The binder, an antibody Fv, covers a surface of short helices and connecting loops on TtuA, a helix-turn-helix transcriptional regulator from the Agrobacterium tumefaciens complex. All structures and outcomes here are computed, and none has been tested by experiment.

Target sequence: MEMDAFTLDQFRIFIAVVEAGSFSAAARRLNRAKSAVTYAVQKLEDQVGTNLFDRSAYRPTLSEAGHILLPKAQRVLDDVARSAKLLGIEPGSFAILRPLDGHAP

Starting binder: VH: EVQLVQSGAEVKKPGESLRISCKGSGYTFTSYDIEWVRQMPGKGLEWMGDIFPRDSYTTYSPSFQGHVTISADKSISTAYLQWSSLKASDTAMYYCARQGGWTVIGYEYWGQGTLVTVSS VL: DIVMTQTPLSLPVTPGEPASISCKSSQSLQEDDDQPGDLTWYLQKPGQSPQLLIYWASKRASGVPDRFSGSGSGTDFTLKISRVEAEDVGVYYCQNLFRPPYTFGQGTKLEIK

Computed backbone of the complex, before any changes:
């Protein structure tokens, strides 16, 4: 496995899926193709080396690893938003997403 | 086991209303879109639209916008396709479908189809 | 709307020979170069509902024989059958699953000659 860095987009998408409760709803909120949302999560799982969601066809729920990653991914995005604010950068420039309407933090 | 079971064949006259159904079982109905696909006799597949049952968010193909209504009743795990006034050109097989899972984005699960015949 | 164009529309084959079907889209089916194209292939056997063969341009669905393979990206996609069998008869459809409307190609009727 190549040591490609996690992307902020991958974390943003992962959090959106958790908050929306489905990949379809997350895609709609992010204004992204459903396949792009699914692919981003799969790529993140490849880089972590484990599944972040239960692979059951019946319930797309967080795995144990997903429960561990979620608060850490949120912290990473929060730190990016905080740094942007300290530097006077418009928060939307970092593509930080909230589930509801996309207002910058 | 994921299953999509559709209502039975219909024979109707132009101008009549109709609602056909697609009942999902074996999965959490509110977690997946239900897709509707038309196949006119001897013709190919046409995507009509879909619905996300949790919030009833609906997307239509422009070819069907305003001609059909897609809805769902999540309390009975059922999606619907309906016409307020059928035309002879609505004669077709109608399928519902669902993607295979959040990692399998193609439509793995299909209903058996509902044949709708509209003739004077 | 993304227009999906299949060629050929009719494909007579001799059992045991390879077959190839082209699907071209009017717009790219991927957001960027590192994502697979969101192109899906189905087989509809006579009298049946469609069945999923290939998704993400090249991933075989569960239970699909490995003689079926998909390839391509961007706007150009191909389905190949390495050795056609009698059970492969039917109509093959590609579908755009990238952006709605999720349009299908016209279909390719595969027949034994």
């Amino acid at each position: 496995m190549e040591m490609d860095a996690f992307t902020l987009d991958q974390f943003r998408i992962f959090i959106a899926v958790v908050e929306a409760g489905s990949f379809s709803a997350a895609a709609r909120r992010l204004n992204r193709a459903k396949s792009a949302v699914t692919y981003a999560v799969q790529k993140l799982e490849d880089q972590v080396g484990t599944n972040l969601f239960d692979r059951s066809a019946y319930r797309p729920t967080l795995s144990e690893a997903g429960h561990i990653l979620l608060p850490k991914a949120q912290r990473v995005l929060d730190d990016v938003a905080r740094s942007a604010k300290l530097l006077g950068i418009e928060p939307g420039s970092f593509a930080i997403l909230r589930p509801l309407d996309g207002h910058a933090p | 086991e994921v299953q999509l079971v559709q209502s039975g064949a219909e024979v109707k006259k132009p101008g009549e209303s109709l609602r056909i159904s697609c009942k999902g079982s074996g999965y959490t109905f509110t977690s997946y879109d239900i897709e509707w696909v038309r196949q006119m006799p001897g013709k190919g597949l046409e995507w009509m639209g879909d619905i996300f049952p949790r919030d009833s968010y609906t997307t239509y193909s422009p070819s069907f916008q305003g001609h059909v209504t897609i809805s769902a009743d999540k309390s009975i795990s059922t999606a619907y396709l309906q016409w307020s006034s059928l035309k002879a050109s609505d004669t077709a097989m109608y399928y519902c479908a669902r993607q295979g899972g959040w990692t399998v984005i193609g439509y793995e699960y299909w209903g058996q189809g509902t044949l709708v015949t509209v003739s004077s | 709307d993304i227009v999906m164009t299949q060629t050929p529309l009719s494909l007579p084959v001799t059992p045991g020979e390879p077959a190839s079907i082209s699907c071209k889209s009017s717009q790219s089916l991927q957001e960027d170069d590192d994502q697979p194209g969101d192109l899906t292939w189905y087989l509809q056997k006579p009298g049946q509902s469609p069945q999923l063969l290939i998704y993400w341009a090249s991933k075989r669905a569960s239970g699909v024989p490995d003689r079926f393979s998909g390839s391509g990206s961007g706007t150009d996609f191909t389905l190949k059958i390495s050795r056609v069998e009698a059970e492969d008869v039917g109509v093959y459809y590609c579908q755009n699953l990238f952006r709605p409307p999720y349009t299908f190609g016209q279909g390719t009727k595969l027949e034994i000659k």

Binder residues are marked HC or LC for heavy or light chain and numbered sequentially along each chain; unmarked residues are the target's. Each variant is compared with its parent, the best design so far.

Q: HC Gly26 and HC Tyr27 in CDR-H1 graze Tyr58, the latter also Ala57, while HC Asp50 in CDR-H2 has no lasting contact. Is the interaction likely to be reinforced by HC Gly26Tyr, HC Tyr27Asp and HC Asp50Ile?

A: No, it is likely left as is, and the parent stays. None of the new side chains engages the target. HC Thr28 trades its hydrogen bonds to Tyr58 for packing, and HC Trp102 reaches Arg59, so gains and losses may cancel.

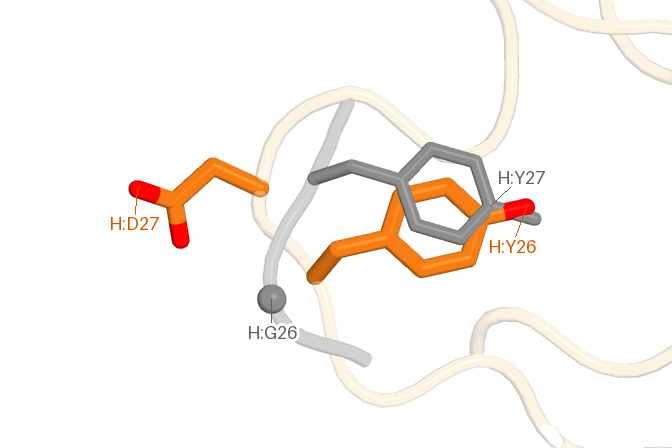
HC Gly26Tyr and HC Tyr27Asp, with the old binder overlaid on the new pose, old side chains gray, new ones orange, and no target residue (blue in later views) near enough to draw. In every panel, a dashed line is a polar contact in that particular model; the text goes by what most predictions agree on, which may be fewer bonds.

Q: HC Arg54 in CDR-H2 hydrogen bonds to the backbone of Ala20 and Gly21, and LC Asp38 in CDR-L1 to Ser35. Does the HC Arg54Tyr, LC Asp38Glu variant enhance binding?

A: No, predicted binding falls sharply, and the variant is dropped. It has no reliable placement on the target. Tyrosine may be unable to replace arginine's hydrogen bonds, or glutamate may be too long beside Ser35.

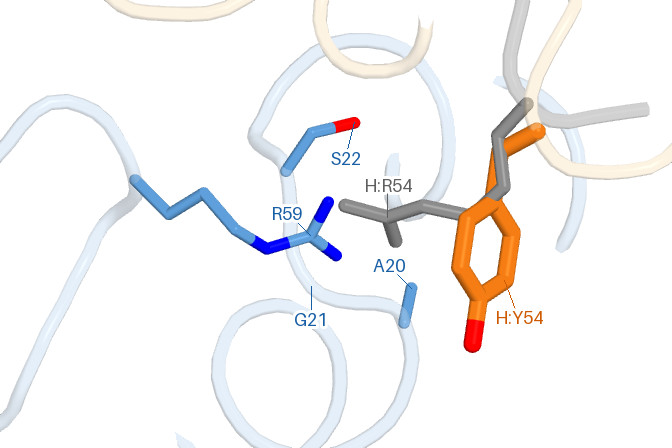
HC Arg54Tyr beside Ala20, Gly21, Ser22 and Arg59.

Q: LC Phe98 in CDR-L3 rests against Ala33. Does LC Phe98Leu leave binding intact?

A: Yes, and it is predicted to improve it, making this the new parent. Leucine only brushes Ala33, but HC Asp50 gains a salt bridge to Lys34 and LC Tyr102 settles against that lysine. Some contacts with Ala36, Tyr39 and Gln42 go. The benefit seems indirect, perhaps a small shift toward Lys34.

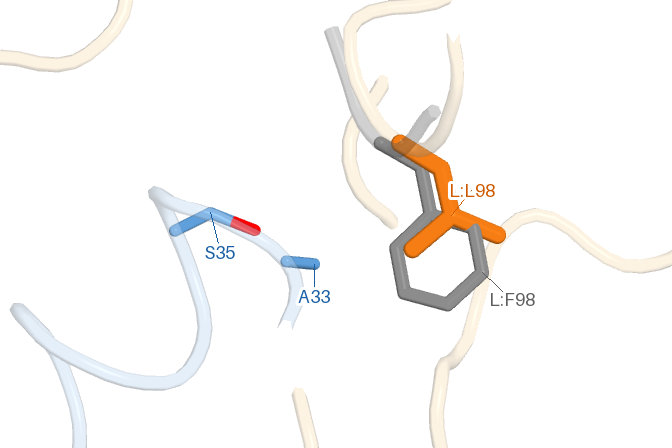
LC Phe98Leu near Ala33 and Ser35.

Q: LC Asp38 hydrogen bonds to Ser35, and LC Leu98 skims Ala33. Is the interaction likely to be reinforced by LC Asp38Phe with LC Leu98Tyr?

A: Yes, likely reinforced, and both mutations carry forward. LC Phe38 spreads across Ser35, Ala36 and Tyr39, LC Tyr98 restores packing with Ala33, and the LC Leu97 backbone now hydrogen bonds to Ser35. Rings plausibly cover these small residues well, though neither mutation can claim the gain alone.

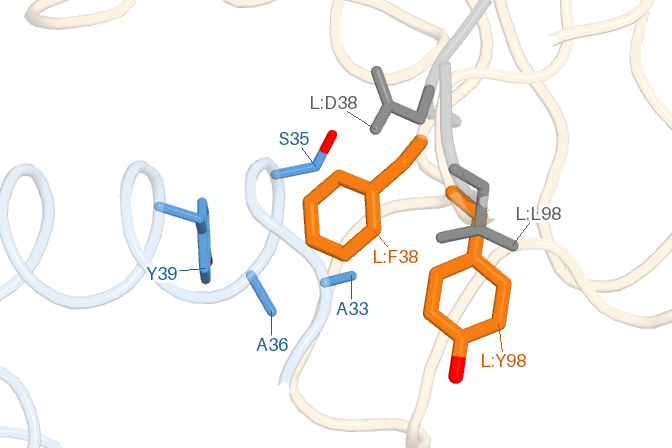
LC Asp38Phe and LC Leu98Tyr with Ala33, Ser35, Ala36 and Tyr39.

Q: HC Gln99 in CDR-H3 makes no lasting target contact. Does the HC Gln99Asp variant enhance binding?

A: No, predicted binding is essentially unaltered, and the parent stays. The aspartate forms a salt bridge with Lys34, but that lysine already pairs with HC Asp33 and HC Asp50, so another acid probably adds little.

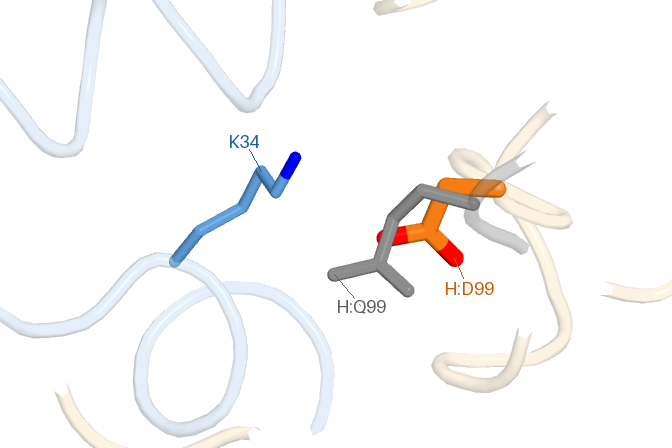
HC Gln99Asp beside Lys34.

Q: HC Asp33 in CDR-H1 bonds to Ser24 and Lys34, HC Gly101 in CDR-H3 grazes Phe23 and Thr38, and LC Phe38 covers Ser35, Ala36 and Tyr39. Do HC Asp33Glu, HC Gly101Asn and LC Phe38Asp leave binding intact?

A: No, they impair predicted binding and are set aside. HC Glu33 keeps both partners, and HC Asn101 just reaches Arg55. LC Asp38 hydrogen bonds to Ser35 but abandons Ala36 and Tyr39, while the bonds from HC Asp50 and LC Leu97 disappear. Losing the ring is a plausible cause, though not an isolated one.

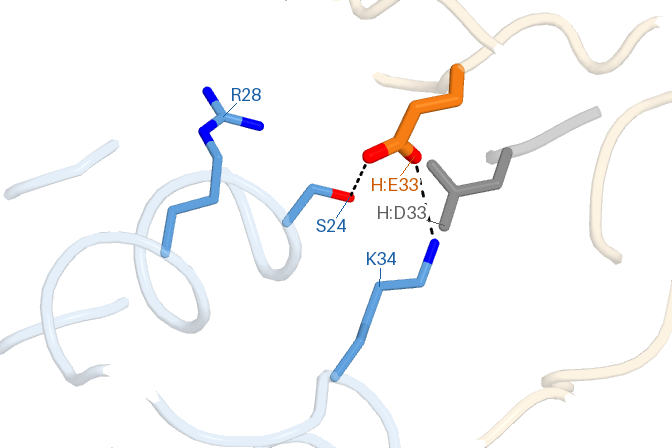
HC Asp33Glu with Ser24, Arg28 and Lys34.

Q: In CDR-H3, HC Thr103 brushes Gln42 and Arg55, and HC Ile105 lies against Ser35 and Thr38; LC Phe38 covers Ser35, Ala36 and Tyr39. Is the interaction likely to be reinforced by HC Thr103Val, HC Ile105Arg and LC Phe38Tyr?

A: No, it is likely undermined severely, and the parent stays. No dependable binding mode emerges. A long, positive arginine near Lys34 is one suspect, but the other mutations cannot be cleared.

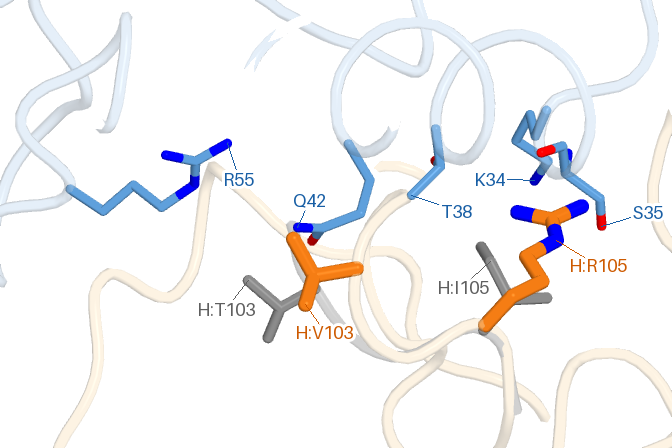
HC Thr103Val and HC Ile105Arg, overlaid on the parent's pose, near Lys34, Ser35, Thr38, Gln42 and Arg55.

Q: HC Arg54 hydrogen bonds to the Gly21 backbone, LC Phe38 spans Ser35, Ala36 and Tyr39, and the LC Leu97 backbone bonds to Ser35. Does the HC Arg54Ser, LC Phe38Ile, LC Leu97His variant enhance binding?

A: No, predicted binding is greatly reduced, and the variant is discarded. Its position on the target is uncertain. Serine lacks arginine's reach and isoleucine lacks a flat ring, so separate parts of the interface may weaken together.

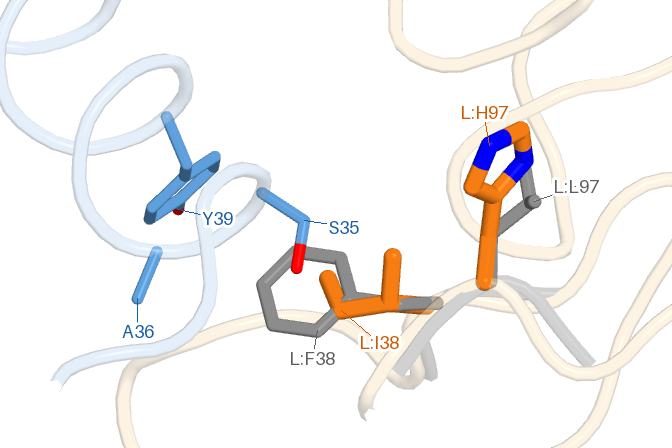
LC Phe38Ile and LC Leu97His near Ser35, Ala36 and Tyr39.

Q: LC Pro36 in CDR-L1 sits against Tyr39. Does LC Pro36Leu leave binding intact?

A: No, this mutation alone badly impairs predicted binding, so proline stays. The complex cannot be modelled convincingly. Proline restricts the backbone and fits well against aromatic rings, so it may both shape the loop and seat it on Tyr39.

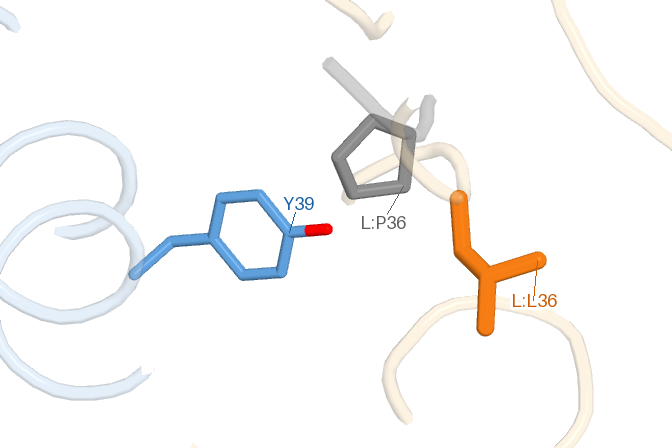
LC Pro36Leu beside Tyr39.

Q: In CDR-H2, HC Asp55 forms a salt bridge with Arg28 and HC Tyr57 leans on it; LC Trp56 in CDR-L2 covers Thr38, Tyr39 and Gln42. Is the interaction likely to be reinforced by HC Asp55Tyr, HC Tyr57Glu and LC Trp56Pro?

A: No, it is likely weakened drastically, and the parent stays. No trustworthy arrangement is found. Swapping the acid and ring may spoil the fit around Arg28, and proline offers far less surface than tryptophan; their shares are unknown.

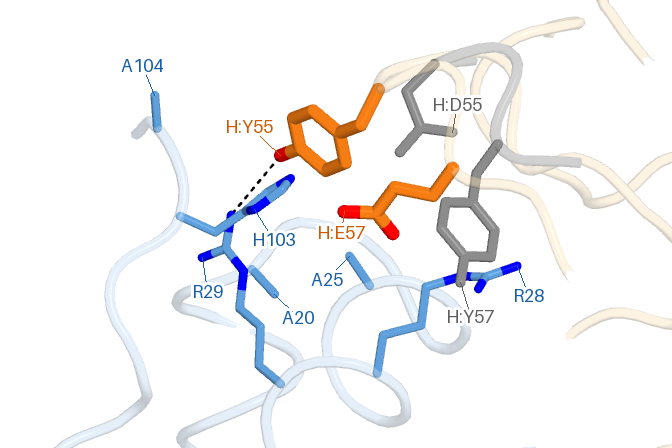
HC Asp55Tyr and HC Tyr57Glu near Ala25, Arg28 and Arg29.

Q: HC Asp33 hydrogen bonds to Ser24 and pairs with Lys34. Does the HC Asp33Glu variant enhance binding?

A: No, predicted binding is about the same, and the parent stays. Glutamate keeps both bonds and lies along Lys34, while HC Asp50 loses its salt bridge. Either acid apparently suits this position.

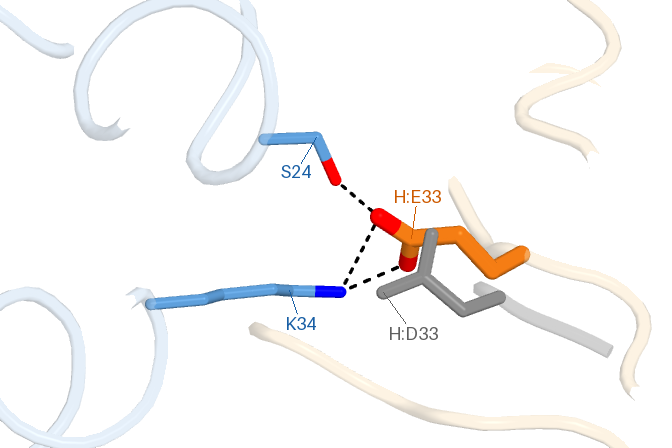
HC Asp33Glu with Ser24 and Lys34.

Q: HC Trp102 in CDR-H3 nestles among Phe23, Phe53, Arg55 and Pro60. Does HC Trp102Gln leave binding intact?

A: Yes, it is predicted to be essentially untouched, and the parent stays. Glutamine retains only Phe23, and HC Thr28 picks up Arg59. The contacts do not explain why losing so much packing costs so little.

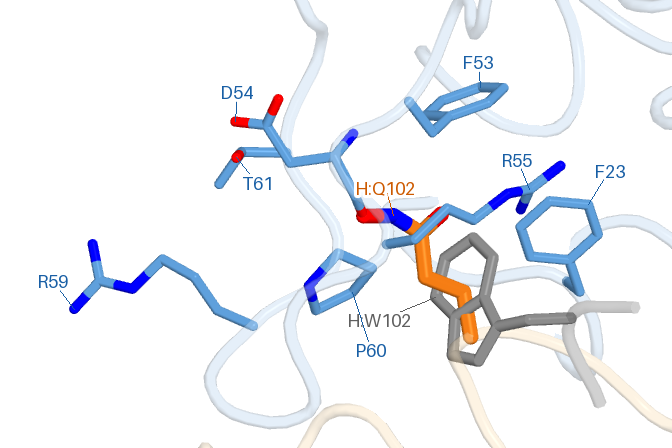
HC Trp102Gln among Phe23, Phe53, Arg55, Arg59 and Pro60.

Q: HC Thr103 lightly touches Gln42 and Arg55, and HC Ile105 meets Ser35 and Thr38. Is the interaction likely to be reinforced by HC Thr103Asp with HC Ile105Thr?

A: No, it is likely left as is, and neither is kept. The aspartate skims Gln42 without pairing with Arg55. Threonine, branched like isoleucine, keeps the same neighbours, which may explain the tolerance.

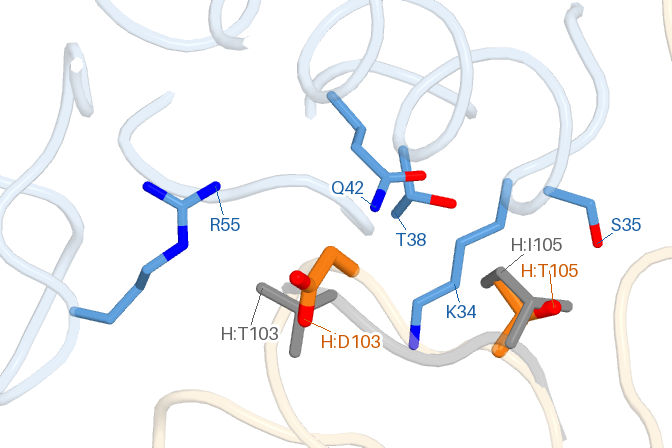
HC Thr103Asp and HC Ile105Thr near Ser35, Thr38, Gln42 and Arg55.

Q: HC Tyr27 has no lasting contact, HC Asp33 bonds to Ser24 and Lys34, and HC Thr103 brushes Gln42 and Arg55. Does the HC Tyr27Glu, HC Asp33Glu, HC Thr103Asp variant enhance binding?

A: Yes, it enhances predicted binding and becomes the parent. HC Glu27 lies against Tyr58, HC Glu33 keeps its bonds, and HC Asp103 remains peripheral. HC Gln99 replaces HC Asp50 as a partner of Lys34, and HC Ile105 loses Ser35. The Tyr58 contact or added negative charge facing a basic surface may help, but HC Asp33Glu alone was neutral and no single mutation earns the credit.

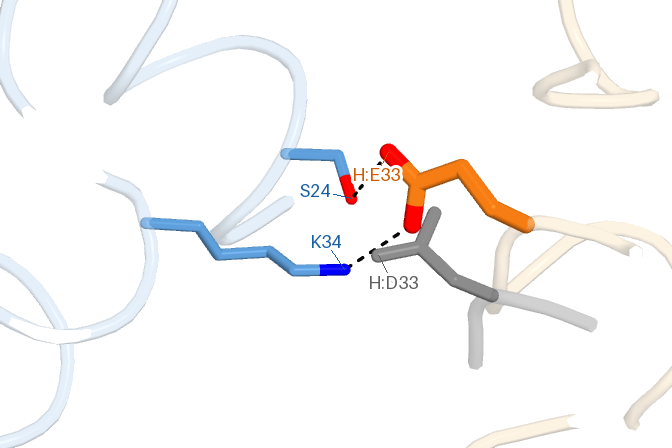
HC Asp33Glu beside Ser24 and Lys34.

Q: HC Ile105 now rests only on Thr38. Does HC Ile105Thr leave binding intact?

A: Yes, predicted binding hardly moves, and the parent stays. Threonine keeps the Thr38 contact, suggesting that a compact branched side chain suffices.

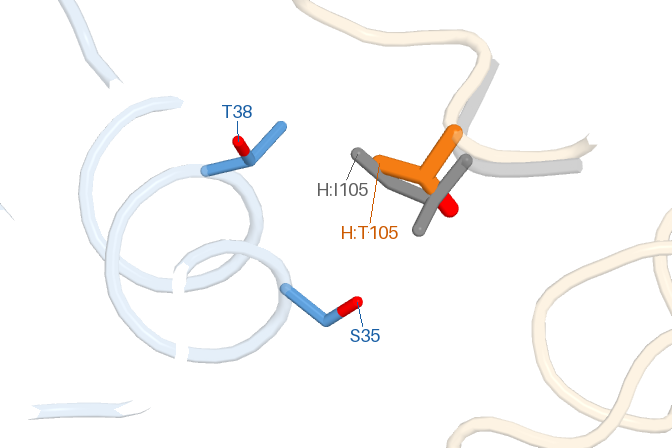
HC Ile105Thr near Ser35 and Thr38.

Q: HC Thr28 grazes Tyr58, and LC Pro36 sits against Tyr39. Is the interaction likely to be reinforced by HC Thr28Asn with LC Pro36His?

A: No, likely undermined, so the parent stays. Both new residues keep those neighbours, but HC Glu27 loses Tyr58 and LC Glu31 loses its packing with Arg32. As with leucine, replacing proline may unsettle CDR-L1, although the asparagine could also contribute.

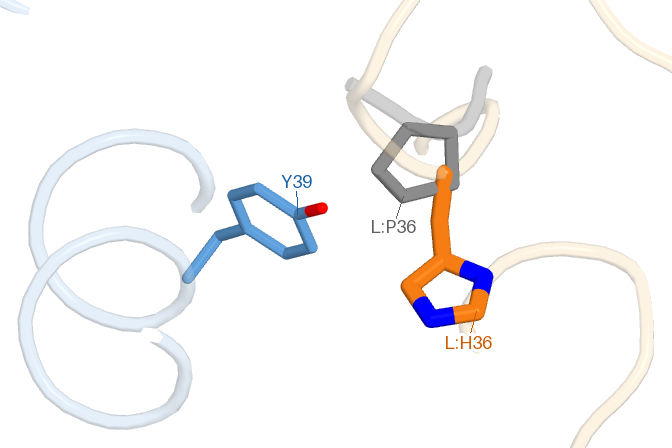
LC Pro36His beside Tyr39.

Q: HC Gly101 now has no lasting contact, and HC Ile105 rests on Thr38. Does the HC Gly101Asn, HC Ile105Thr variant enhance binding?

A: No, predicted binding is practically unaltered, and the parent stays. Asparagine finds no partner, threonine keeps Thr38, and HC Glu33 adds packing with Lys34. Both positions appear to tolerate these small polar residues.

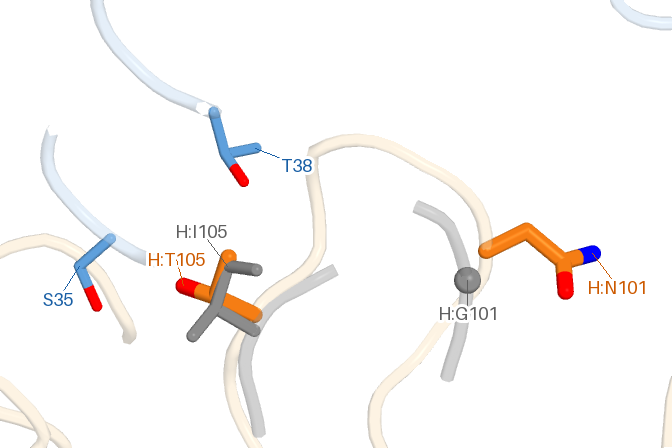
HC Gly101Asn and HC Ile105Thr near Ser35 and Thr38.

The best design carries HC Tyr27Glu, HC Asp33Glu, HC Thr103Asp, LC Asp38Phe and LC Phe98Tyr. It is predicted to bind far better than the start, with moderate confidence in the modelled interface.

Final binder: VH: EVQLVQSGAEVKKPGESLRISCKGSGETFTSYEIEWVRQMPGKGLEWMGDIFPRDSYTTYSPSFQGHVTISADKSISTAYLQWSSLKASDTAMYYCARQGGWDVIGYEYWGQGTLVTVSS VL: DIVMTQTPLSLPVTPGEPASISCKSSQSLQEDDDQPGFLTWYLQKPGQSPQLLIYWASKRASGVPDRFSGSGSGTDFTLKISRVEAEDVGVYYCQNLYRPPYTFGQGTKLEIK

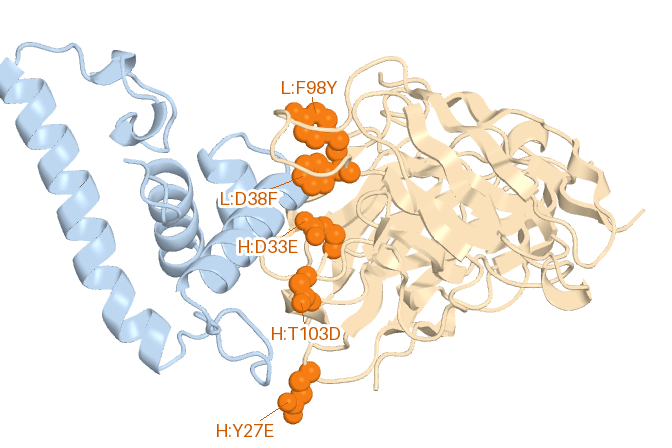
The final complex, with the target pale blue, the binder pale orange and side chains differing from the start as orange spheres.

The predictions favor rings over the stretch from Ala33 to Gln42: LC Phe38 across Ser35, Ala36 and Tyr39, LC Trp56 beside Tyr39, LC Tyr98 at Ala33, and especially LC Pro36, where even a lone change to leucine is very costly. They favor acids facing the basic residues, with HC Glu33 or Asp33 at Lys34, HC Asp55 supported by HC Tyr57 at Arg28, and LC Glu31 at Arg32. HC Arg54 supplies hydrogen bonds to the Ala20 and Gly21 backbone, and HC Glu27 meets Tyr58.

An extra acid at HC 99 brings no predicted gain, while HC 101 tolerates asparagine, HC 102 glutamine and HC 105 threonine. The predictions argue against replacing LC Pro36 and, on evidence from combined mutations only, against replacing LC Phe38, HC Arg54, LC Trp56 or the pair around Arg28, or putting arginine at HC 105.